The surface of elongation factor P considered here lies toward the C-terminal end of the chain, where short strands and their connecting loops display a mixture of nonpolar and charged side chains. The target protein came from Acidobacteriota, and the binder was a nanobody of 115 residues.

Target sequence: MSCRPASFLYNDAHGFHFMDEKSYDQATFSEDAVDADRGYLKEGGSLQVLKYNGNPVSLQLPQYVELAVVSADLGLRGDTAAGVATKQATLETGLSVRVPLFIKEGELVRVNTQTGEVAGRA

Starting nanobody: QVQLQESGGGLVQAGGSLRLSCAASGSSVSTNYVTWYRQAPGKQREWVATMKIDGSTDYASSVEGRFTLSRDNAKNTVYLQMNSLKPEDTAVYYCNLYTERGDYWGQGTQVTVSS

Predicted starting complex, target first:
Amino acid sequence: MSCRPASFLYNDAHGFHFMDEKSYDQATFSEDAVDADRGYLKEGGSLQVLKYNGNPVSLQLPQYVELAVVSADLGLRGDTAAGVATKQATLETGLSVRVPLFIKEGELVRVNTQTGEVAGRA
Amino acid sequence: QVQLQESGGGLVQAGGSLRLSCAASGSSVSTNYVTWYRQAPGKQREWVATMKIDGSTDYASSVEGRFTLSRDNAKNTVYLQMNSLKPEDTAVYYCNLYTERGDYWGQGTQVTVSS
Repeated sequence: MSCRPASFLYNDAHGFHFMDEKSYDQATFSEDAVDADRGYLKEGGSLQVLKYNGNPVSLQLPQYVELAVVSADLGLRGDTAAGVATKQATLETGLSVRVPLFIKEGELVRVNTQTGEVAGRA
Repeated sequence: QVQLQESGGGLVQAGGSLRLSCAASGSSVSTNYVTWYRQAPGKQREWVATMKIDGSTDYASSVEGRFTLSRDNAKNTVYLQMNSLKPEDTAVYYCNLYTERGDYWGQGTQVTVSS
């Protein structure tokens, strides 16, 4: 079992394509294989590809990724009973998250890939 | 009006502990995100840990399990407890308060971990 640093290239009808950062060998994963991870895969983003006997078997996401906000809801006051105000936002990968009201489109946020929660601005 | 003061840095031997404080005035640590960053000489500033408004915390993988955030709302202060310190933790540690009015930074506190 080896862990290889790789970059996400793109997805197409054939699957999700990754490139080893040193060898430039490519690996392709099916949509089913990346389903839960898709929201964290940004073009050019770094991660690890786990290999067994030279064959790609799984992805290992970094614990945090930085993703840009591409749309955000209106900053409605009083979104929570505790007075903590958050709003829905969509990130460049299509991931839907809650962010503080002052986060705007174009800002880069740090996302915990294990919880799906925003850890703040990058 | 918003001011942050970091304290608690110093020289410590590897394996030792320090507790950093970030005391805020002019804005509240309980209604804003408080983040610690660090910067070693010749390196880019790196994210260390974040205390979110609800009190939940996130940590960089290099410090998880060794560093712990806590918050004292009555003193308007966030603490970073740093245990099992390594020479690689040597840096100036900065506190950042992220608010709807903008970002605010302290002046930093030096942490030096000797081997």

All structures were modeled, and every effect on binding is a prediction drawn from them, not a measurement. Residues are numbered sequentially along each chain, without an antibody numbering scheme. Each trial mutated the best design so far, called the current lead, in its complementarity-determining regions (CDRs). The first lead was the starting nanobody, which had no reliable placement on the target.

In trial 1, Tyr59Phe/Tyr98Phe/Asp103Glu placed the binder below the current lead in predicted binding. The mutations removed a hydroxyl group from each of CDR2 and CDR3 and lengthened an acidic side chain in CDR3. Neither design had a dependable pose, so no contact could explain the decline.

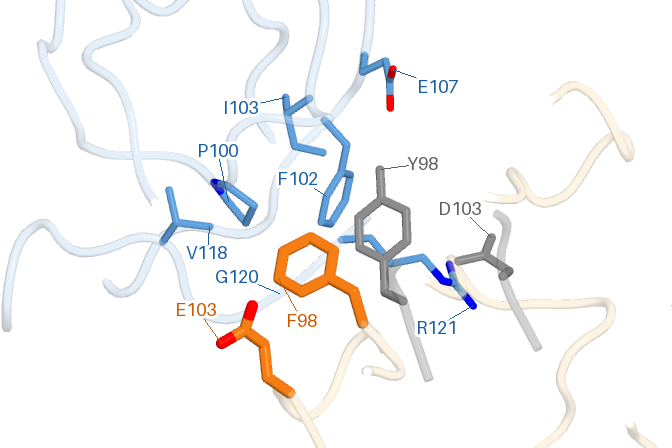
Tyr98Phe/Asp103Glu near target Phe102, Ile103 and Arg121, with old side chains in gray, new ones in orange and target residues in blue. Only one of the repeated predictions is pictured each time, with dashes for its possible hydrogen bonds; only those that persist from model to model count as bonds in the text.

Carrying Tyr33Ile/Lys52His/Thr99Ala in trial 2, the binder was predicted to be impaired. CDR1 lost an aromatic ring, CDR2 a long cationic side chain and CDR3 a hydroxyl group. The placement remained uncertain, and the three effects could not be separated.

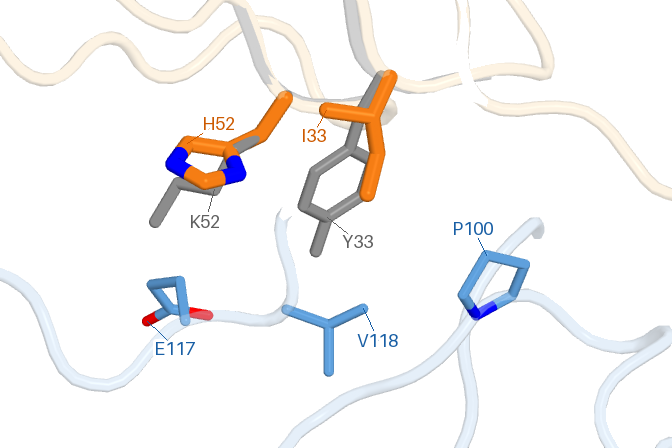
Tyr33Ile/Lys52His, with the binders superimposed, near target Pro100, Glu117 and Val118.

The computed effect of Asp58Ile on binding, in trial 3, was detrimental. Exchanging this CDR2 carboxylate for a branched hydrocarbon made the loop more hydrophobic but did not settle the nanobody at any site.

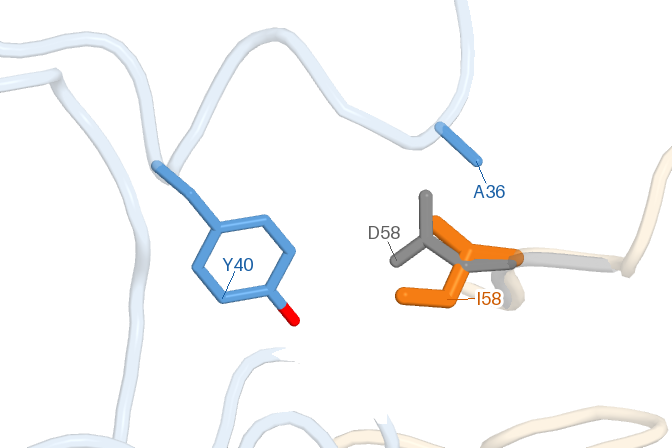
Asp58Ile, with the binders superimposed, near target Ala36 and Tyr40.

In trial 4, Thr50Trp/Glu100Leu within the binding loops was predicted to disfavor binding. A bulky indole entered CDR2, and a nonpolar side chain replaced an acid in CDR3, again without producing a trustworthy interface.

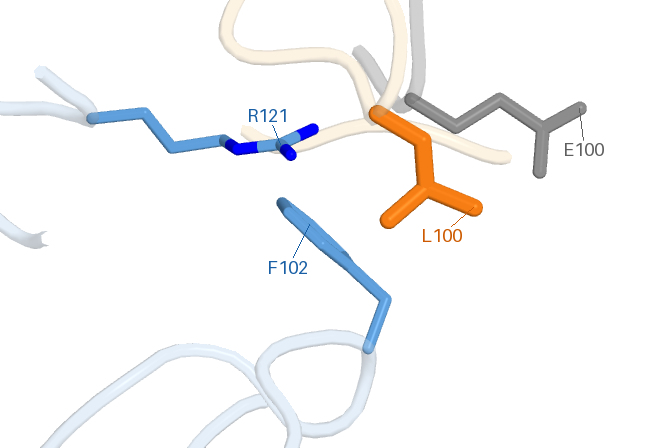
Glu100Leu, with the binders superimposed, near target Phe102 and Arg121.

Asp58Phe/Thr99Met, in trial 5, made the binder inferior to the current lead in expected affinity. Both mutations replaced small polar residues with larger nonpolar ones. With the pose unresolved, the loss could not be assigned to either.

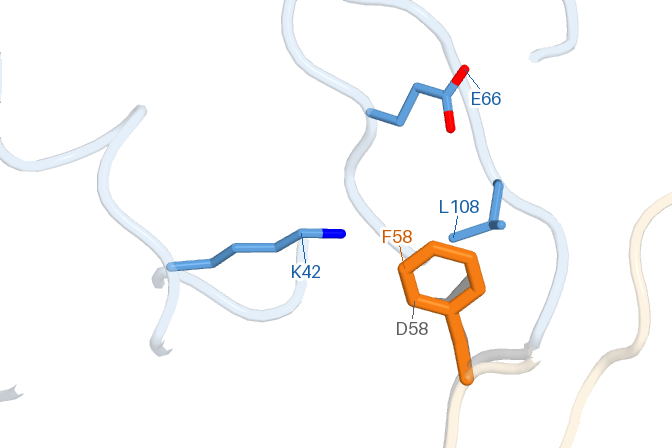
Asp58Phe, with the binders superimposed, near target Lys42, Glu66 and Leu108.

The Tyr98Arg/Asp103Ser variant of trial 6 was modeled as the weaker binder. Its CDR3 lost a ring and became more positive, but no well-defined complex showed how the target received these changes.

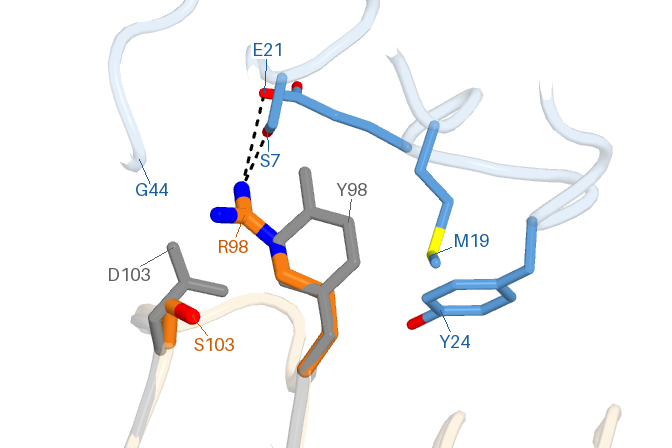
Tyr98Arg/Asp103Ser, with the binders superimposed, near target Met19, Glu21 and Tyr24.

In trial 7, Asp103Ala ranked below the current lead in predicted binding. This single mutation suggested that the CDR3 aspartate was useful, although the uncertain placement identified no partner for it.

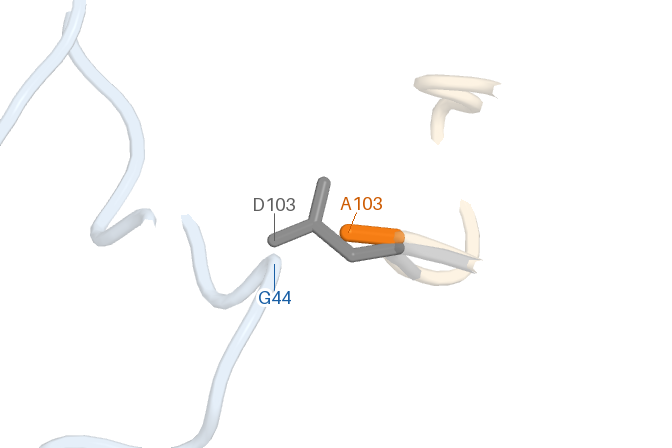
Asp103Ala, with the binders superimposed, near target Gly44.

With Asp58Ile/Tyr98Arg/Asp103Gln in trial 8, the binder was impaired in computed binding. Removing two acids and adding an arginine yielded no credible contacts to interpret, and the starting nanobody remained the current lead.

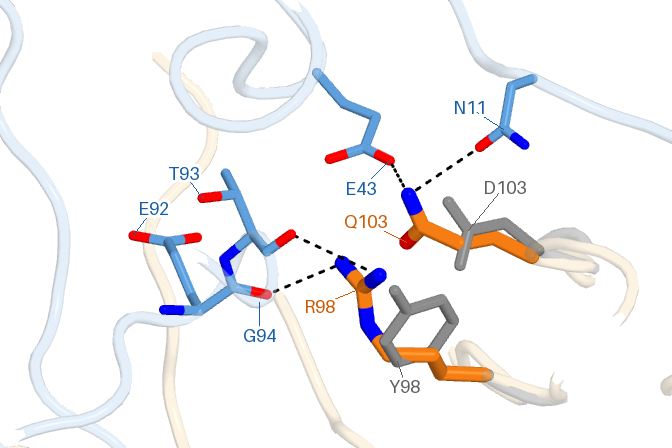
Tyr98Arg/Asp103Gln, with the binders superimposed, near target Asn11, Glu43 and Glu92.

In trial 9, the predicted effect of Tyr33Trp on binding was favorable. The nanobody now adopted a well-defined pose, with the new CDR1 tryptophan lying against target Pro100, Phe102, Ile103, Val118, Gly120 and Arg121. An indole offers a broader face than a phenol, and it probably covered this largely nonpolar patch more fully than tyrosine or isoleucine could. The mutation was carried forward.

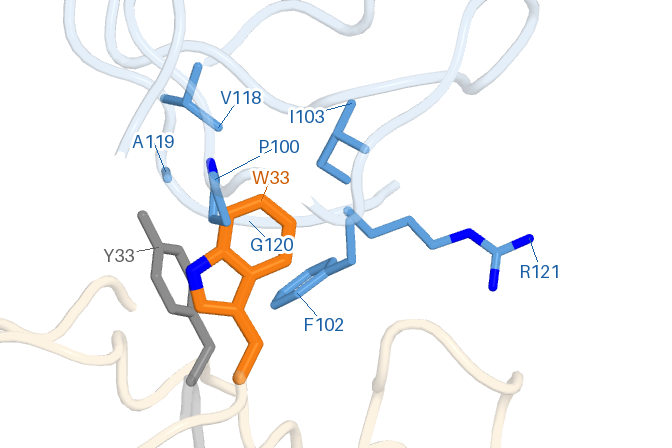
Tyr33Trp near target Pro100, Phe102, Ile103, Val118 and Arg121.

In trial 10, Asp58Leu/Asp103Met strongly disfavored binding in the model. In the current lead, binder Asp58 hydrogen-bonded to target Tyr64 and rested against that residue and Ala119, while binder Asp103 formed a salt bridge with target Arg121. Neither nonpolar replacement could preserve those polar interactions, which may be why the defined pose was lost. The share due to each mutation was unknown.

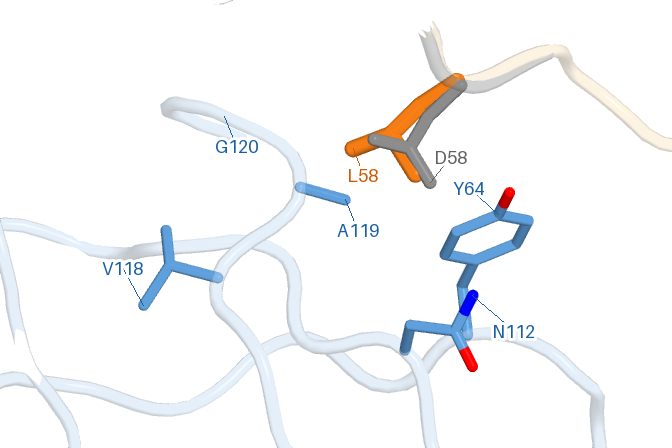
Asp58Leu, with the binders superimposed, near target Tyr64, Asn112 and Ala119.

Thr99Ile, in trial 11, made the binder far inferior to the current lead in predicted affinity. The threonine had only grazed target Phe102, yet the variant could no longer be placed reliably. So slight a contact did not explain the loss. One possibility is that the larger side chain disturbed the conformation of CDR3.

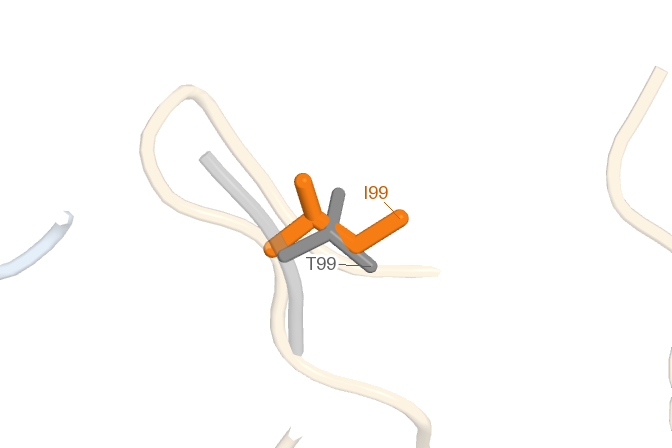
Thr99Ile, with the binders superimposed and no target residue close enough to be drawn.

The Tyr59Leu/Glu100Leu variant of trial 12 was predicted to bind about as strongly as the current lead. Binder Tyr59 had scarcely reached target Tyr64, whereas Leu59 made a backbone hydrogen bond to it, and binder Ser61 gained a hydrogen bond to target Gln63. At binder position 100, leucine kept the contact with target Phe102 but gave up the glutamate's salt bridge to target Arg77. The gains and the loss may have canceled, and neither mutation was retained.

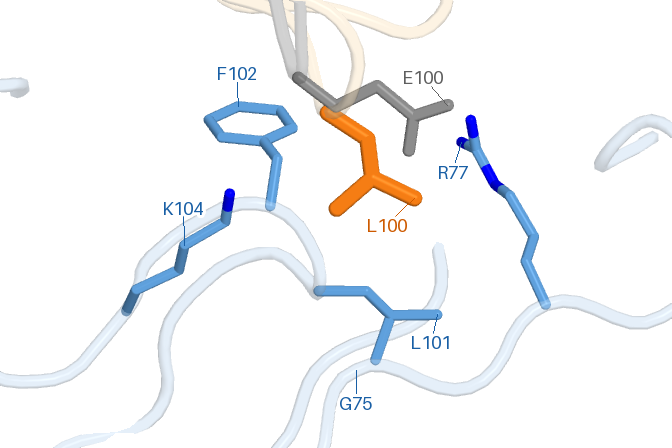
Glu100Leu near target Arg77, Phe102 and Lys104.

In trial 13, Ile53Tyr/Asp58Phe placed the binder above the current lead in computed binding. Binder Tyr53 kept the isoleucine's contacts with target Val84 and Pro100, though not with Phe102. Binder Phe58 surrendered the hydrogen bond to target Tyr64 but lay against Tyr64, Ala119 and now Glu117. Elsewhere, binder Glu64 gained a hydrogen bond to target Gln63, and binder Lys52 lost contact with target Ala119.

Aromatic packing plausibly compensated for the missing hydrogen bond, although neither mutation was tested alone. Asp58Phe had also been part of the unsuccessful pair in trial 5, so any benefit may have depended on an established pose or on the accompanying mutation. Both new residues were carried forward.

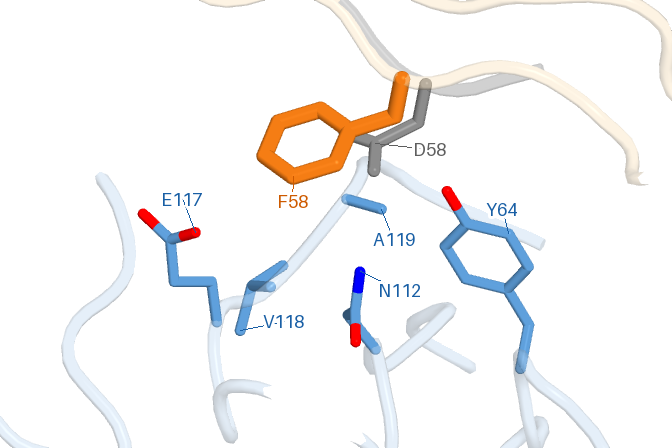
Asp58Phe near target Tyr64, Glu117 and Ala119.

Carrying Ser30Arg/Phe58Arg in trial 14, the binder was severely impaired in predicted binding. Ser30 in CDR1 had made no consistent contact, whereas binder Phe58 had rested on target Tyr64, Glu117 and Ala119. The variant had no dependable pose. Replacing that ring with a flexible, charged side chain was a likely cause, though a contribution from Arg30 could not be excluded.

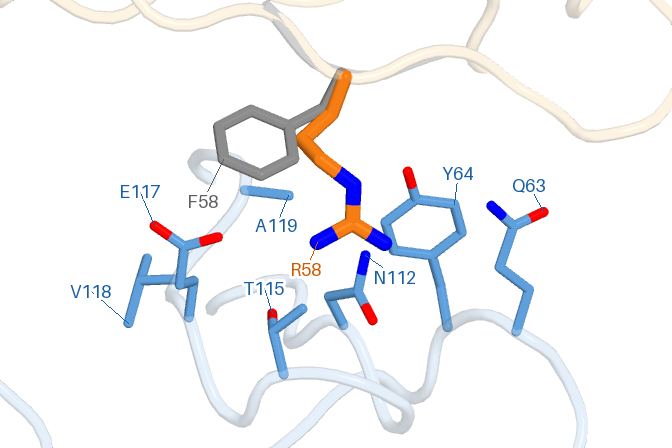
Phe58Arg, with the binders superimposed, near target Tyr64, Glu117 and Ala119.

The modeled effect of Tyr53Glu/Thr99Ser on binding, in trial 15, was favorable. Where binder Tyr53 had pressed against target Val84 and Pro100, the glutamate only brushed Thr86 and Pro100. Binder Ser99 kept the threonine's marginal contact with target Phe102, and binder Phe58 lost its packing against target Tyr64. These sparser contacts did not account for the improvement. The smaller serine might have suited CDR3, in keeping with the poor result for isoleucine, but its effect was not isolated. This variant became the current lead.

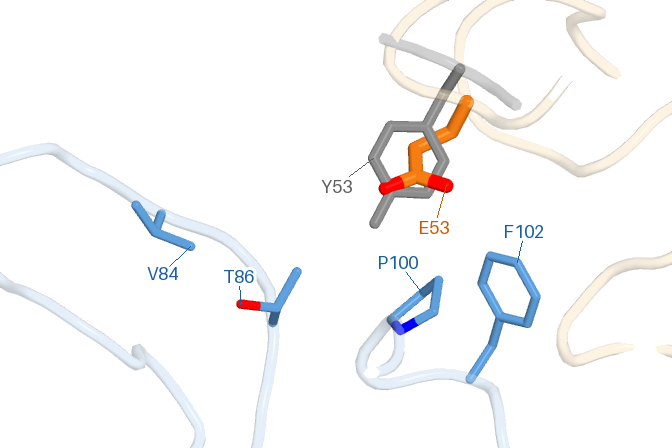
Tyr53Glu near target Val84, Thr86 and Pro100.

In trial 16, Trp33Tyr/Glu53Tyr/Tyr98Trp, spanning all three CDRs, was predicted to favor binding. Binder Tyr98 had contacted target Phe102, Ile103 and Arg121 and hydrogen-bonded to Glu107. Tryptophan lost that bond but lay against all four residues and reached target Val109 and Gly120 as well. The restored binder Tyr33 covered less than the tryptophan had, touching target Pro100, Ala119 and Gly120, while binder Tyr53 again met target Val84 and Pro100.

The polar contacts of CDR2 also shifted. Binder Thr50 gained a hydrogen bond to the backbone of target Ala119, and binder Lys52 traded one to the backbone of target Val118 for a salt bridge with Glu117. Less favorably, binder Asp54 approached that same acid, and binder Tyr59 lost a backbone hydrogen bond to target Tyr64. The indole at position 98 appeared to take over much of the patch formerly covered from position 33, although the gain could be credited only to the three mutations together. All were carried forward.

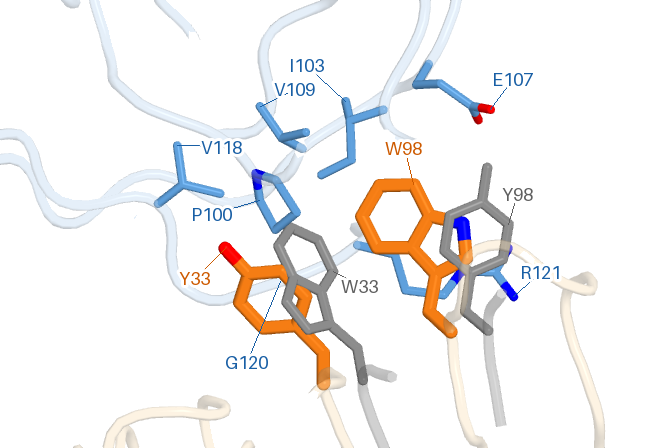
Trp33Tyr/Tyr98Trp near target Pro100, Ile103, Glu107, Val109 and Arg121.

Asp54Glu/Phe58Leu, in trial 17, made the binder far inferior to the current lead in expected affinity. The first mutation lengthened the side chain near target Glu117 without removing its like charge. The second removed a ring that, in the current lead, lay against target Tyr64, Glu117 and Ala119. The pose became uncertain, and greater repulsion, poorer packing or both could have been responsible.

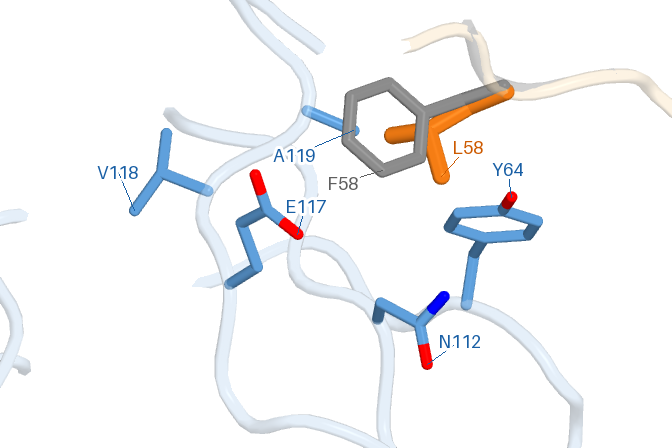
Phe58Leu, with the binders superimposed, near target Tyr64, Glu117 and Ala119.

The best design was therefore that of trial 16. It differed from the start by Ile53Tyr/Asp58Phe/Tyr98Trp/Thr99Ser and was predicted to bind far better, through a confidently modeled interface.

Final nanobody: QVQLQESGGGLVQAGGSLRLSCAASGSSVSTNYVTWYRQAPGKQREWVATMKYDGSTFYASSVEGRFTLSRDNAKNTVYLQMNSLKPEDTAVYYCNLWSERGDYWGQGTQVTVSS

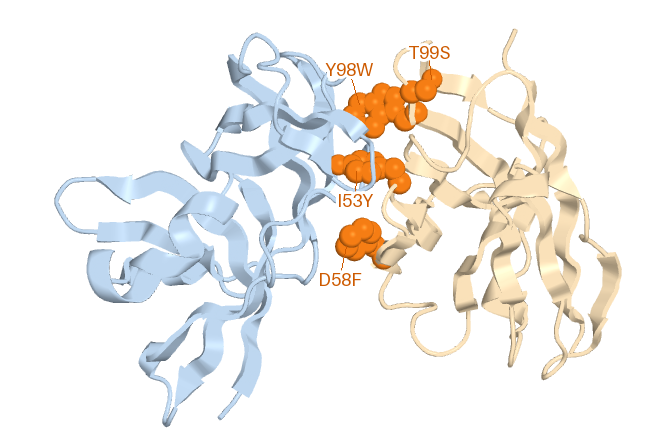
The whole final complex, with the target in pale blue, the binder in pale orange and side chains that differ from the start as orange spheres.

For this target, the predictions favored aromatic coverage bordered by complementary charges. Every well-defined pose had a binder tryptophan against target Phe102, Ile103 and Gly120. The best arrangement supplied it from position 98, with binder Tyr33 and Tyr53 around target Pro100, and binder Phe58 and framework Trp47 against target Tyr64. Binder Asp103 paired with target Arg121, and binder Lys52 with target Glu117, while binder Thr50 and Tyr37 hydrogen-bonded to the target backbone. A small hydroxyl-bearing residue suited position 99.

The predictions argued against enlarging binder residue 99, replacing Asp103, or putting an aliphatic or cationic side chain at position 58. Much of that evidence came from combined mutations or uncertain poses, so these preferences are best applied in the context of the whole interface.